Side-chain swaps in a nanobody against a Bacteroidota RNA polymerase alpha C-terminal domain protein

The starting design was a nanobody of 119 residues, modelled with its three binding loops and part of its framework laid against helices and a tail of the target. That target was a Bacteroidota protein containing an RNA polymerase alpha subunit C-terminal domain. All the structures and outcomes here were computed, so they are plausible predictions that no experiment has checked.

The target sequence: MIMNKQAQTHPIATLETTVEFREACRKHGFETFEELLEIQSEDLTGKYCFSMHNLMEFVEIARKLGLEDEIKEGDWW

The starting nanobody: EVQLVESGGGLVQPGGSLRLSCAASGRTESIVIMGWFRQAPGQEREFVALISTRTGTKDYSDSAKGRFTISRDNAKNTVYLQMNSLKPEDTGVYFCAALAYDGGWYAYWGQGTQVTVSS

The two are predicted to dock like this:
Amino acid sequence: MIMNKQAQTHPIATLETTVEFREACRKHGFETFEELLEIQSEDLTGKYCFSMHNLMEFVEIARKLGLEDEIKEGDWW
Amino acid sequence: EVQLVESGGGLVQPGGSLRLSCAASGRTESIVIMGWFRQAPGQEREFVALISTRTGTKDYSDSAKGRFTISRDNAKNTVYLQMNSLKPEDTGVYFCAALAYDGGWYAYWGQGTQVTVSS
Repeated sequence: MIMNKQAQTHPIATLETTVEFREACRKHGFETFEELLEIQSEDLTGKYCFSMHNLMEFVEIARKLGLEDEIKEGDWW
Repeated sequence: EVQLVESGGGLVQPGGSLRLSCAASGRTESIVIMGWFRQAPGQEREFVALISTRTGTKDYSDSAKGRFTISRDNAKNTVYLQMNSLKPEDTGVYFCAALAYDGGWYAYWGQGTQVTVSS
């Protein structure tokens, strides 16, 4: 059985998020949650300037979707 | 696993002050961010203040700036929220929250403490 890869994508616009989180994603052109999951943890806070509030929301969304194991390893601090 | 216990909530008149405490226990070395969120009846939970356990960097919501101060006692794994100049709009349940990294990312929440600002 071949699973439809598109069925696993979560557009950020369809997720229940704060306006702050949605704005952080829009600022850097992130359209799907899976795009965030591909980013090394250090880059979220560094290169993409996600706030501590954004990071907590990111982790909560990942866990709600059952995707927390897809978060890249790294040392945010 | 981390447990968070809040205390210090109560009833206070407008213009008054309260100090909330949140004690963390368990695998507290893994905590990288701690802080406070609140939820008023009929509203979504909103960010209030966060502090990095690594750098001491603090972040505040617009509604908290200038009135609330987050601080941390490293020796006790406890964070505090000093709330001054309280307004009826500050009424709600205040939740302690923590973000931890221990081979994976985990978010932890306390059960909340009620703050009521009313005449």

Residues are numbered sequentially along each chain, without an antibody numbering scheme. The nanobody's Ile33 in CDR1, Leu50 in CDR2 and Leu99 in CDR3 shared a largely hydrophobic helical patch formed by the target's Met52, His53, Leu55, Met56 and Val59. From the framework, Phe37 and Phe47 rested on the target's His53, and Arg45 made a salt bridge with its Glu60.

The nanobody's Val32 and Arg54 lay against Trp77, the target's last residue. Trp105 in CDR3 nestled among the target's Val59, Ile71, Trp76 and Trp77, while its backbone hydrogen-bonded to the target's Arg63. Each trial made swaps in the best nanobody so far, the incumbent, and was compared with it.

Trial 1. Swapping Ser52 to Asp in CDR2 and Tyr106 to Ile in CDR3 gave a predicted loss. Asp52 only grazed the target's Met52, as the serine had, and position 106 traded a slight touch on the target's Arg63 for one on Val59. The nanobody's Arg54 gained a hydrogen bond to the target's backbone at Trp76, but Phe37 left the target's His53 and Trp105 lost its backbone bond to Arg63. Neither new side chain made a firm contact that might have compensated.

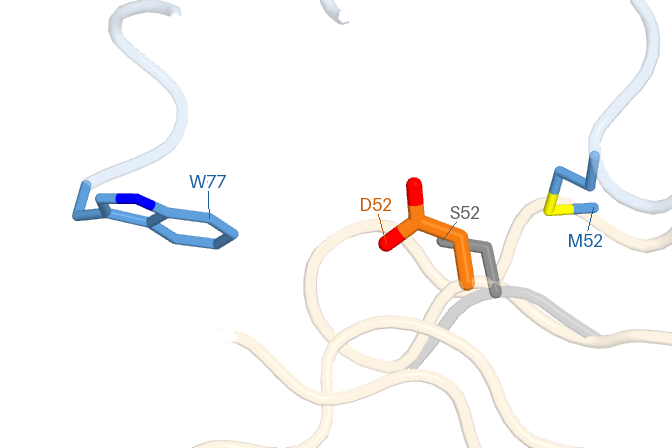
Ser52 to Asp near the target's Met52 and Trp77, with the old side chain in gray, the new one in orange and target residues in blue. Throughout, dashed lines are the polar contacts of just the one model drawn; the text follows the consensus of the predictions, so the two can differ.

Trial 2. Glu29 to Tyr in CDR1 was paired with Ser52 to Asp, and a loss was predicted. Position 29 had no lasting contact with the target in either form, and Asp52 stayed at the edge of the target's Met52. The nanobody's Tyr101 took up a contact with the target's Trp77 as Trp105 gave one up. A charge beside methionine may be unhelpful, but the aspartate was never tested alone.

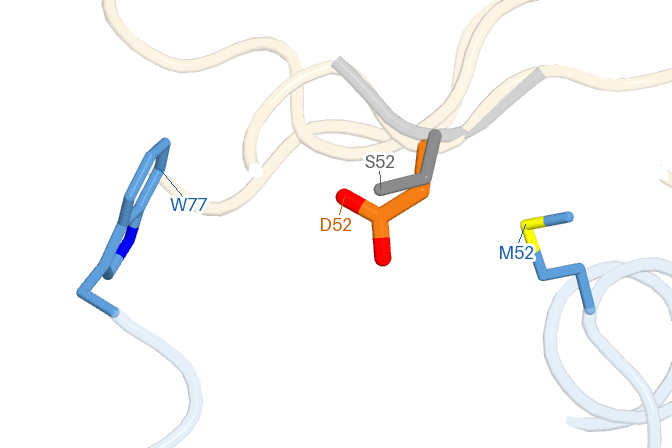
Ser52 to Asp, with the target's Met52 and Trp77.

Trial 3. Two CDR3 swaps, Ala97 to Trp and Leu99 to Asn, brought a large predicted loss. The variant could not be placed reliably on the target. Leu99 had covered the target's Leu55, Met56 and Val59, a greasy surface poorly suited to a polar amide, while Ala97 had just brushed Met56, where tryptophan would demand much more room. Either swap could have been responsible.

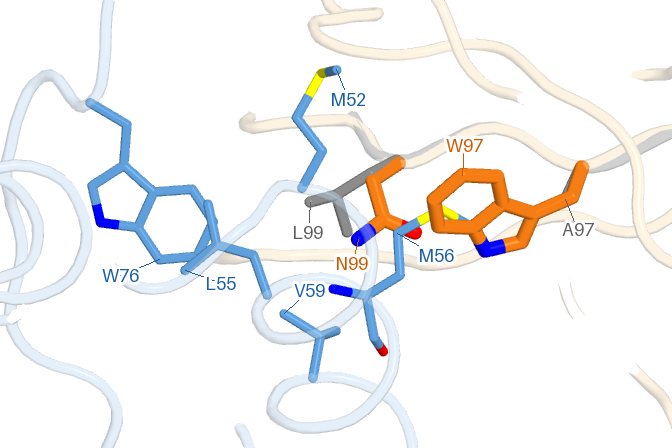
Leu99 to Asn and Ala97 to Trp, laid onto the earlier design's pose, with the target's Met52, Leu55, Met56, Val59 and Trp76.

Trial 4. Leu99 to Phe, alone in CDR3, produced a large predicted loss. No dependable binding arrangement emerged. Phenylalanine is hydrophobic like leucine, but larger and flat, so the site over the target's Leu55, Met56 and Val59 appeared to need a particular shape as well as a nonpolar side chain.

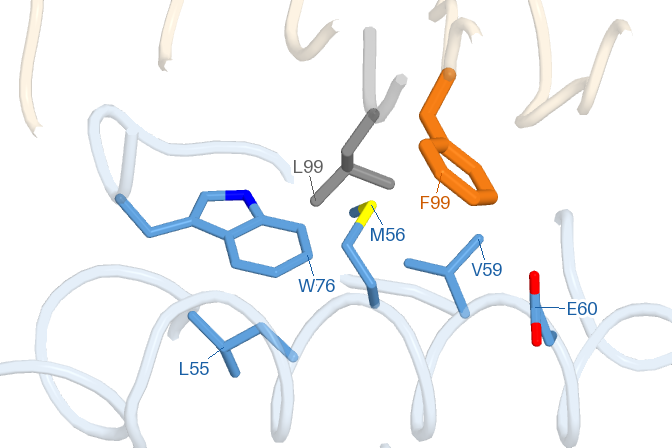
Leu99 to Phe among the target's Leu55, Met56, Val59, Glu60 and Trp76.

Trial 5. With Ser52 to Phe in CDR2 and Tyr106 to Trp in CDR3, the prediction was essentially unchanged. Both positions went from marginal contact to real packing, Phe52 on the target's Trp77 and Trp106 on its Arg63. However, the nanobody shifted. Its Phe47 and Leu50 left the target's His53, Phe37 moved from Met56 to Met52, and Ala97 and Ala107 settled on Met56. The new contacts seem to have roughly balanced those given up.

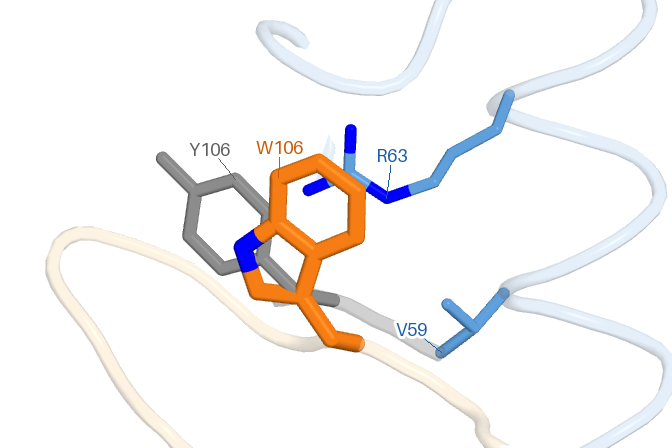
Tyr106 to Trp beside the target's Val59 and Arg63.

Trial 6. Gly104 to Arg in CDR3 came out about level with the incumbent. Glycine had made no sustained contact, whereas arginine formed salt bridges with the target's Glu68 and Asp69. Next door, the nanobody's Trp105 lost its backbone hydrogen bond to the target's Arg63. That may have offset the charge pairing, which often yields little where water competes for the charges. The swap was not kept at this point.

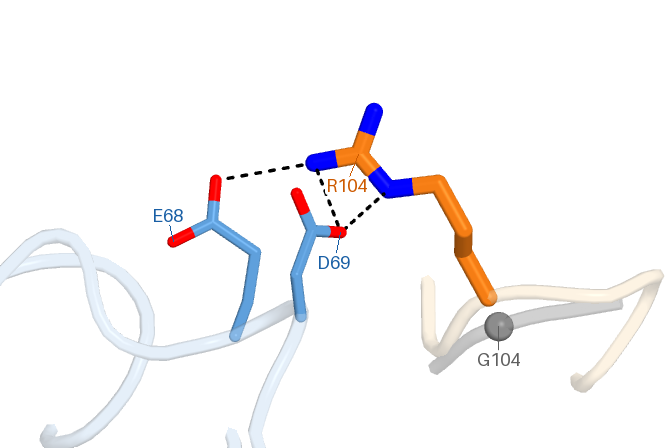
Gly104 to Arg, with the target's Glu68 and Asp69.

Trial 7. For Asp59 to Phe in CDR2, the predicted loss was large. The aspartate had only skimmed the target's Ser51 and Met52, yet its replacement left the model without a trustworthy complex. Such light contacts do not explain so large an effect.

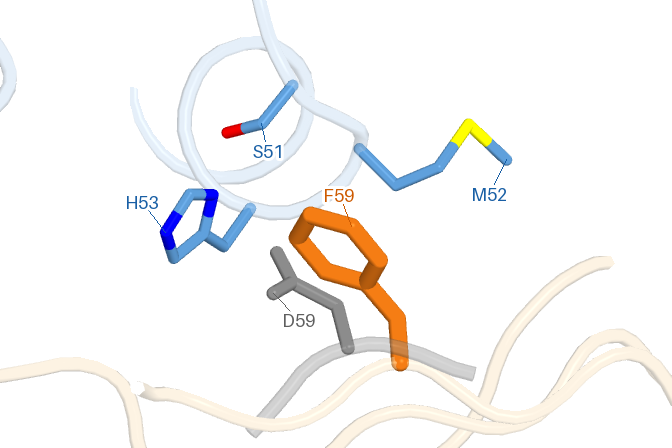
Asp59 to Phe near the target's Ser51, Met52 and His53.

Trial 8. Ala98 to Trp and Trp105 to Tyr, both in CDR3, led to a predicted loss. Trp98 touched the target's Met56 no more than alanine had. Tyr105 kept the contacts with the target's Val59, Ile71, Trp76 and Arg63 and added a hydrogen bond to Trp76, but missed Trp77. The nanobody's Arg54 gained a salt bridge to the target's Asp75 and a bond to the backbone of Trp77, while Leu99 slipped off Leu55. The added polar links apparently did not repay the lost packing, though the blame cannot be divided between the swaps.

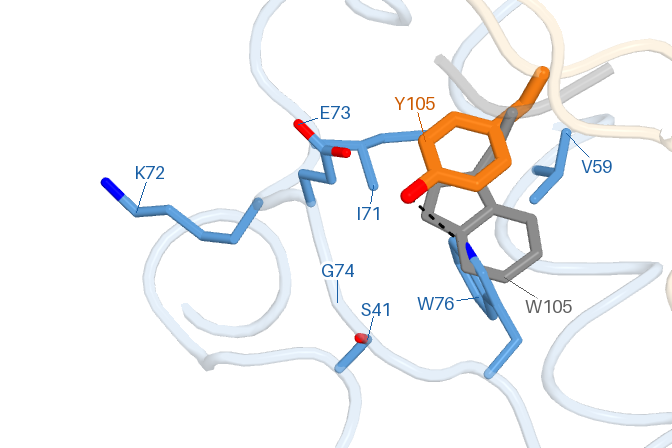
Trp105 to Tyr among the target's Ser41, Val59, Ile71, Lys72, Glu73, Gly74 and Trp76.

Trial 9. Ala97 to Ser with Ala98 to Ile, at the base of CDR3, made no appreciable difference to the prediction. Both positions remained on the fringe of the target's Met56, and the nanobody's Tyr101 replaced Val32 against the target's Trp77. Since neither side chain engaged the target closely, these moderate changes probably had little to disturb.

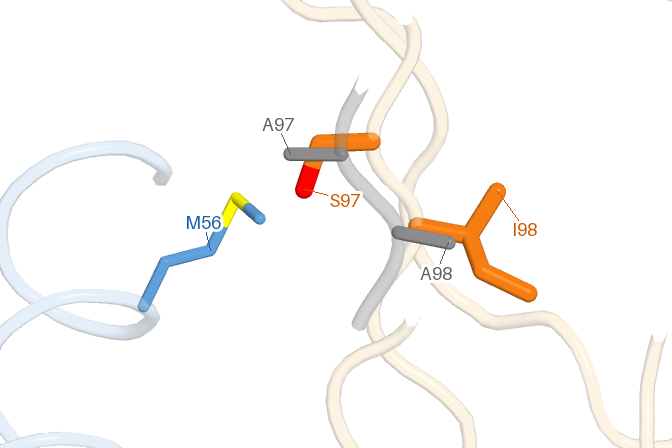
Ala97 to Ser and Ala98 to Ile near the target's Met56.

Trial 10. The pairing of Thr57 to Lys in CDR2 with Tyr106 to Gln in CDR3 resulted in a predicted loss. Lys57 remained only faintly in touch with the target's Met52, and Gln106 brushed the target's Val59 as well as the Arg63 that tyrosine had skirted. The contacts offer no clear explanation.

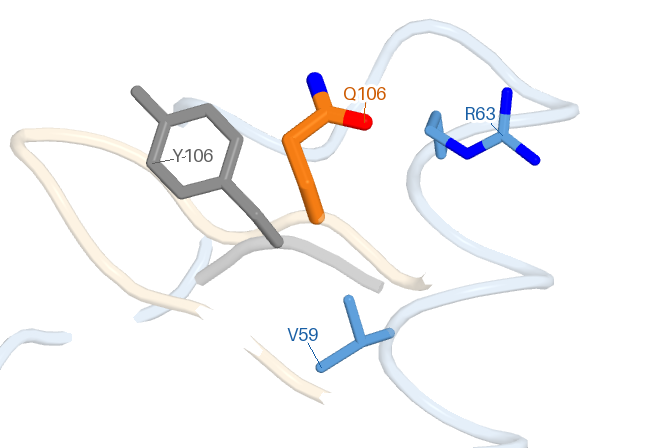
Tyr106 to Gln, with the target's Val59 and Arg63.

Trial 11. When Leu99 to Phe was combined with Tyr106 to Thr in CDR3, a large predicted loss followed. Again the nanobody found no reliable seat. Phe99 had done as much alone, so a poor fit over the target's Leu55, Met56 and Val59 was the likely cause, and threonine at the peripheral position 106 did not rescue it.

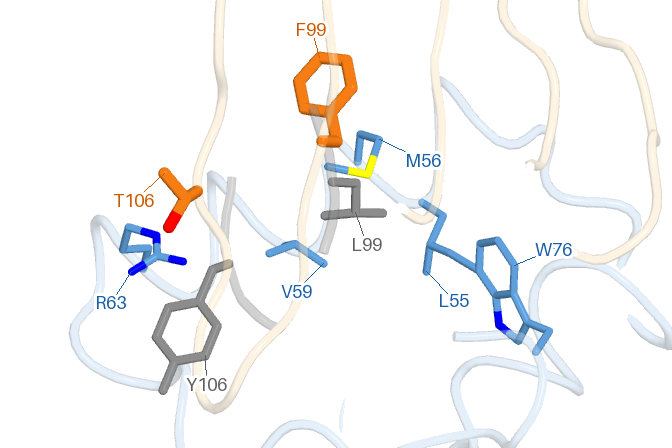
Leu99 to Phe and Tyr106 to Thr, with the target's Leu55, Met56, Val59, Arg63 and Trp76.

Trial 12. On its own, Ser52 to Leu in CDR2 was a predicted loss. Leucine did pack against the target's Met52, which serine had hardly reached, but the nanobody's Leu50 lost the target's Met56 and Leu99 lost Leu55. As with Phe52 earlier, a new contact here came with lost ones nearby, suggesting that bulk at this position unsettles the fit on the helical patch.

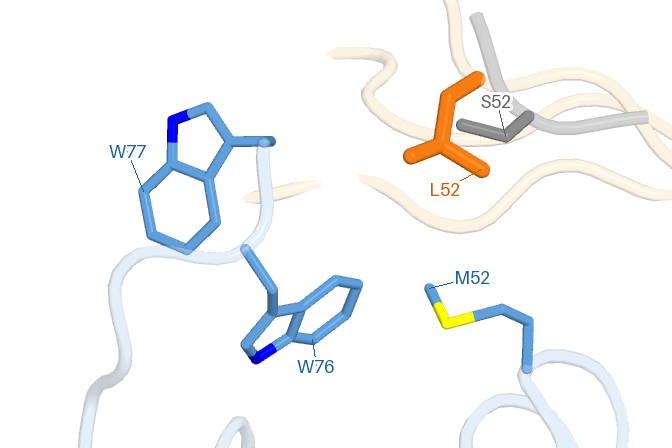
Ser52 to Leu beside the target's Met52, Trp76 and Trp77.

Trial 13. Arg54 to Met in CDR2, together with Ala97 to Trp in CDR3, gave a large predicted loss. No convincing complex was found. Arg54 had lain against the target's Trp77, and methionine lacks the flat, charged group with which arginine can stack on an aromatic ring. Trp97 may also have crowded the target's Met56, as suspected in trial 3, and the two effects could not be separated.

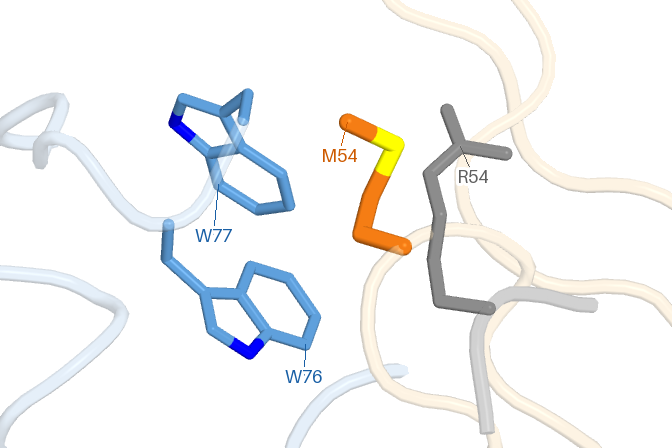
Arg54 to Met near the target's Trp76 and Trp77.

Trial 14. The single CDR2 swap Arg54 to Phe ended in a large predicted loss. The model could not settle on a placement, even though phenylalanine can in principle stack on a tryptophan such as the target's Trp77. Arginine's charge, reach or hydrogen bonding therefore seemed to matter, and methionine would not fully reproduce those either.

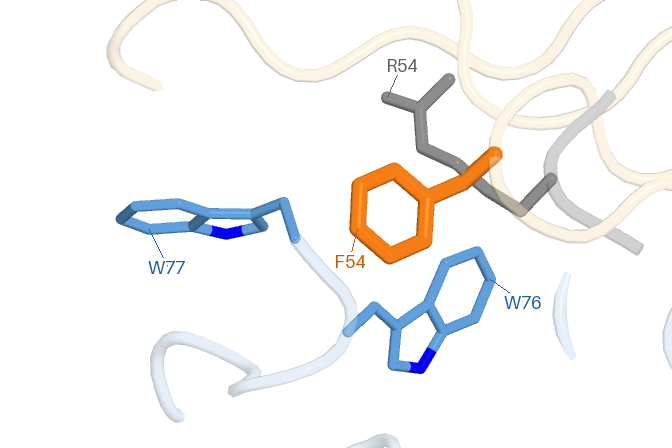
Arg54 to Phe, with the target's Trp76 and Trp77.

Trial 15. Ser52 to Asp and Arg54 to Phe were made together in CDR2, for a large predicted loss. This time contacts could be read: Phe54 had no stable hold on the target, and Asp52 still only grazed its Met52. The nanobody's Trp105 gained a hydrogen bond to the target's Ser41 but left Trp77, and Phe37 left His53. The result supported the idea that arginine helped hold the target's tail.

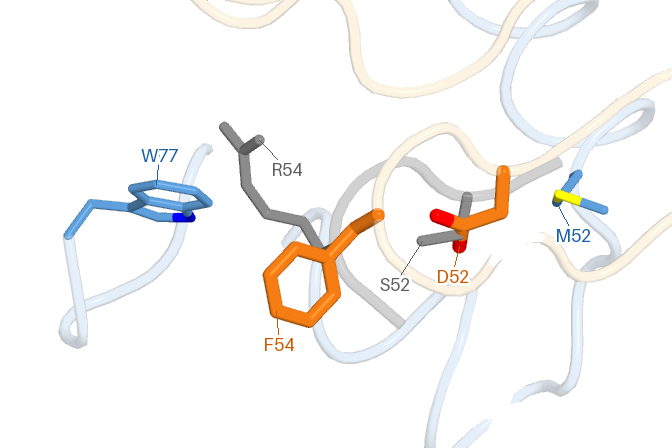
Arg54 to Phe and Ser52 to Asp near the target's Met52 and Trp77.

Trial 16. Thr57 to Asp in CDR2 and Ala107 to Ile in CDR3 delivered a predicted gain. Asp57, like threonine, stayed at the margin of the target's Met52. Ile107 reached the target's Met56, Val59 and Glu60, where alanine had made no regular contact, and so extended the hydrophobic cover without displacing other contacts. That made isoleucine the likelier contributor, although neither swap was tested alone. Both were carried into the new incumbent.

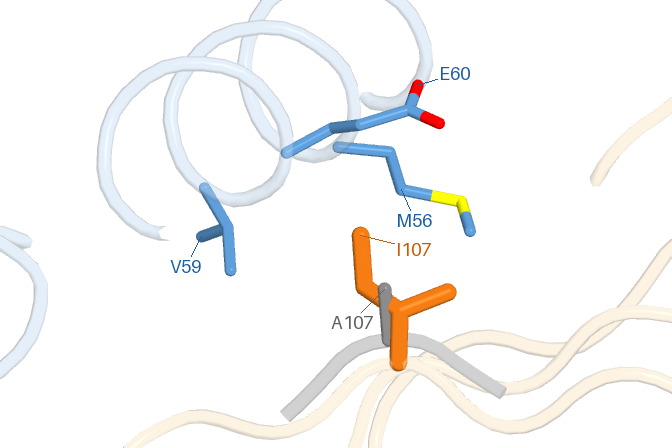
Ala107 to Ile, with the target's Met56, Val59 and Glu60.

Trial 17. Glu29 to Phe in CDR1 registered a predicted gain. Glutamate had not engaged the target, and phenylalanine only just reached its Trp77. The larger changes were elsewhere: the nanobody's Trp105 packed against the target's Glu73 and hydrogen-bonded to the backbone of Lys72 and Glu73, while Arg45 lost its salt bridge to Glu60. The benefit may have been indirect, through loop shape or the removal of a negative charge facing an acidic target. Tyrosine here had accompanied a loss, but with Asp52 and in an earlier design. Phe29 joined the incumbent.

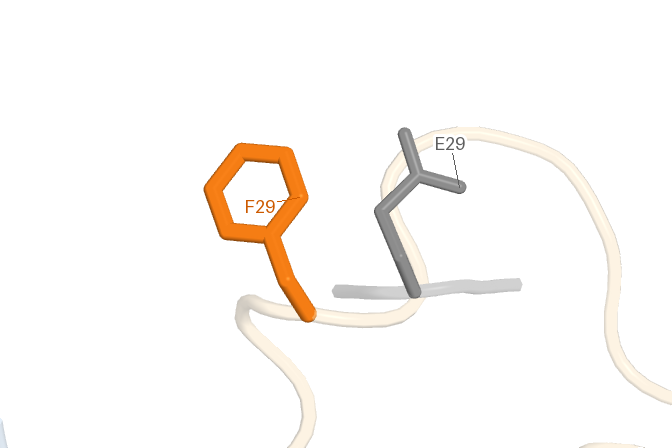
Glu29 to Phe, with no target residue near enough to be drawn.

Trial 18. Adding Ser30 to His in CDR1 and Gly104 to Arg in CDR3 yielded a predicted gain. His30 laid its ring against the target's Trp77, which serine had scarcely touched. Arg104, replacing a glycine with no firm contact, packed on the target's Glu68 and formed salt bridges with Glu68 and Asp69. The nanobody's Ile33 regained the target's Met56, while Ile107 let go of Glu60. Since Arg104 had been neutral in the starting design, the gain could reflect the histidine, the changed background or the combination. Both swaps were kept.

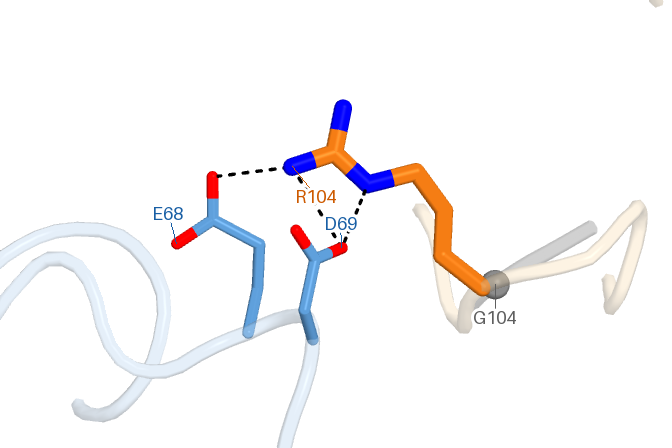
Gly104 to Arg beside the target's Glu68 and Asp69.

Trial 19. Leu50 to Ala in CDR2 with Tyr101 to Arg in CDR3 came out as a large predicted loss. Alanine kept the target's Met52 but could not reach His53 or Met56 as leucine had. Arg101 preserved tyrosine's packing on the target's Glu73 and Trp77 and added a salt bridge to Glu73. Elsewhere in the nanobody, His30 left the target's Trp77, and Trp105 lost its bonds to Ser41 and the Lys72 backbone. Trp105 and Tyr106 engaged the target's Arg63, but Arg104 also drew near that like charge. Thinning the central packing was a plausible cause, though the swaps were not separated.

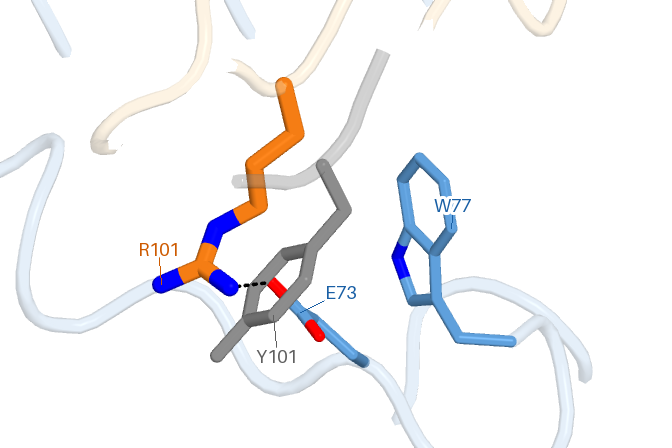
Tyr101 to Arg, with the target's Glu73 and Trp77.

The best design overall was the incumbent from trial 18, carrying Glu29 to Phe, Ser30 to His, Thr57 to Asp, Gly104 to Arg and Ala107 to Ile. It showed a large predicted gain over the start, with a confidently modelled interface.

Its sequence: EVQLVESGGGLVQPGGSLRLSCAASGRTFHIVIMGWFRQAPGQEREFVALISTRTGDKDYSDSAKGRFTISRDNAKNTVYLQMNSLKPEDTGVYFCAALAYDGRWYIYWGQGTQVTVSS

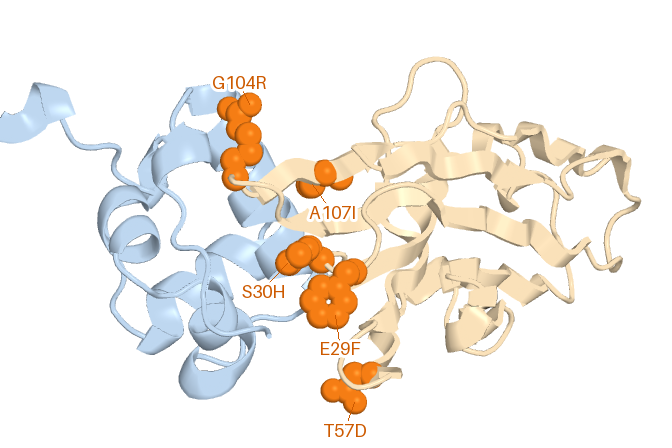
The whole final complex, with the target in pale blue, the nanobody in pale orange and the side chains that differ from the start as orange spheres.

For this target, the predictions favor close hydrophobic cover of the helical patch from Met52 to Val59. On the nanobody, that meant Ile33, Phe37, Phe47, Leu50 and especially Leu99, with Ile107 extending the cover. At the target's tail they favor flat side chains: Trp105 among Ile71, Glu73 and Trp76, and His30, Tyr101 and Arg54 around Trp77, helped by Val32. Phenylalanine at nanobody position 29 was favored despite little direct contact. Arg104 suited the target's Glu68 and Asp69, though a new salt bridge was not enough by itself.

The predictions argue against phenylalanine at nanobody positions 54, 59 and 99, even though the native Asp59 ended up near the like charge of the target's Glu20. They also discourage leucine at 52 and, less certainly because the swaps came in pairs, aspartate at 52, tryptophan at 97 and shrinking Leu50 or Trp105. Overall, they favor adding contacts at the rim while keeping the central packing in place.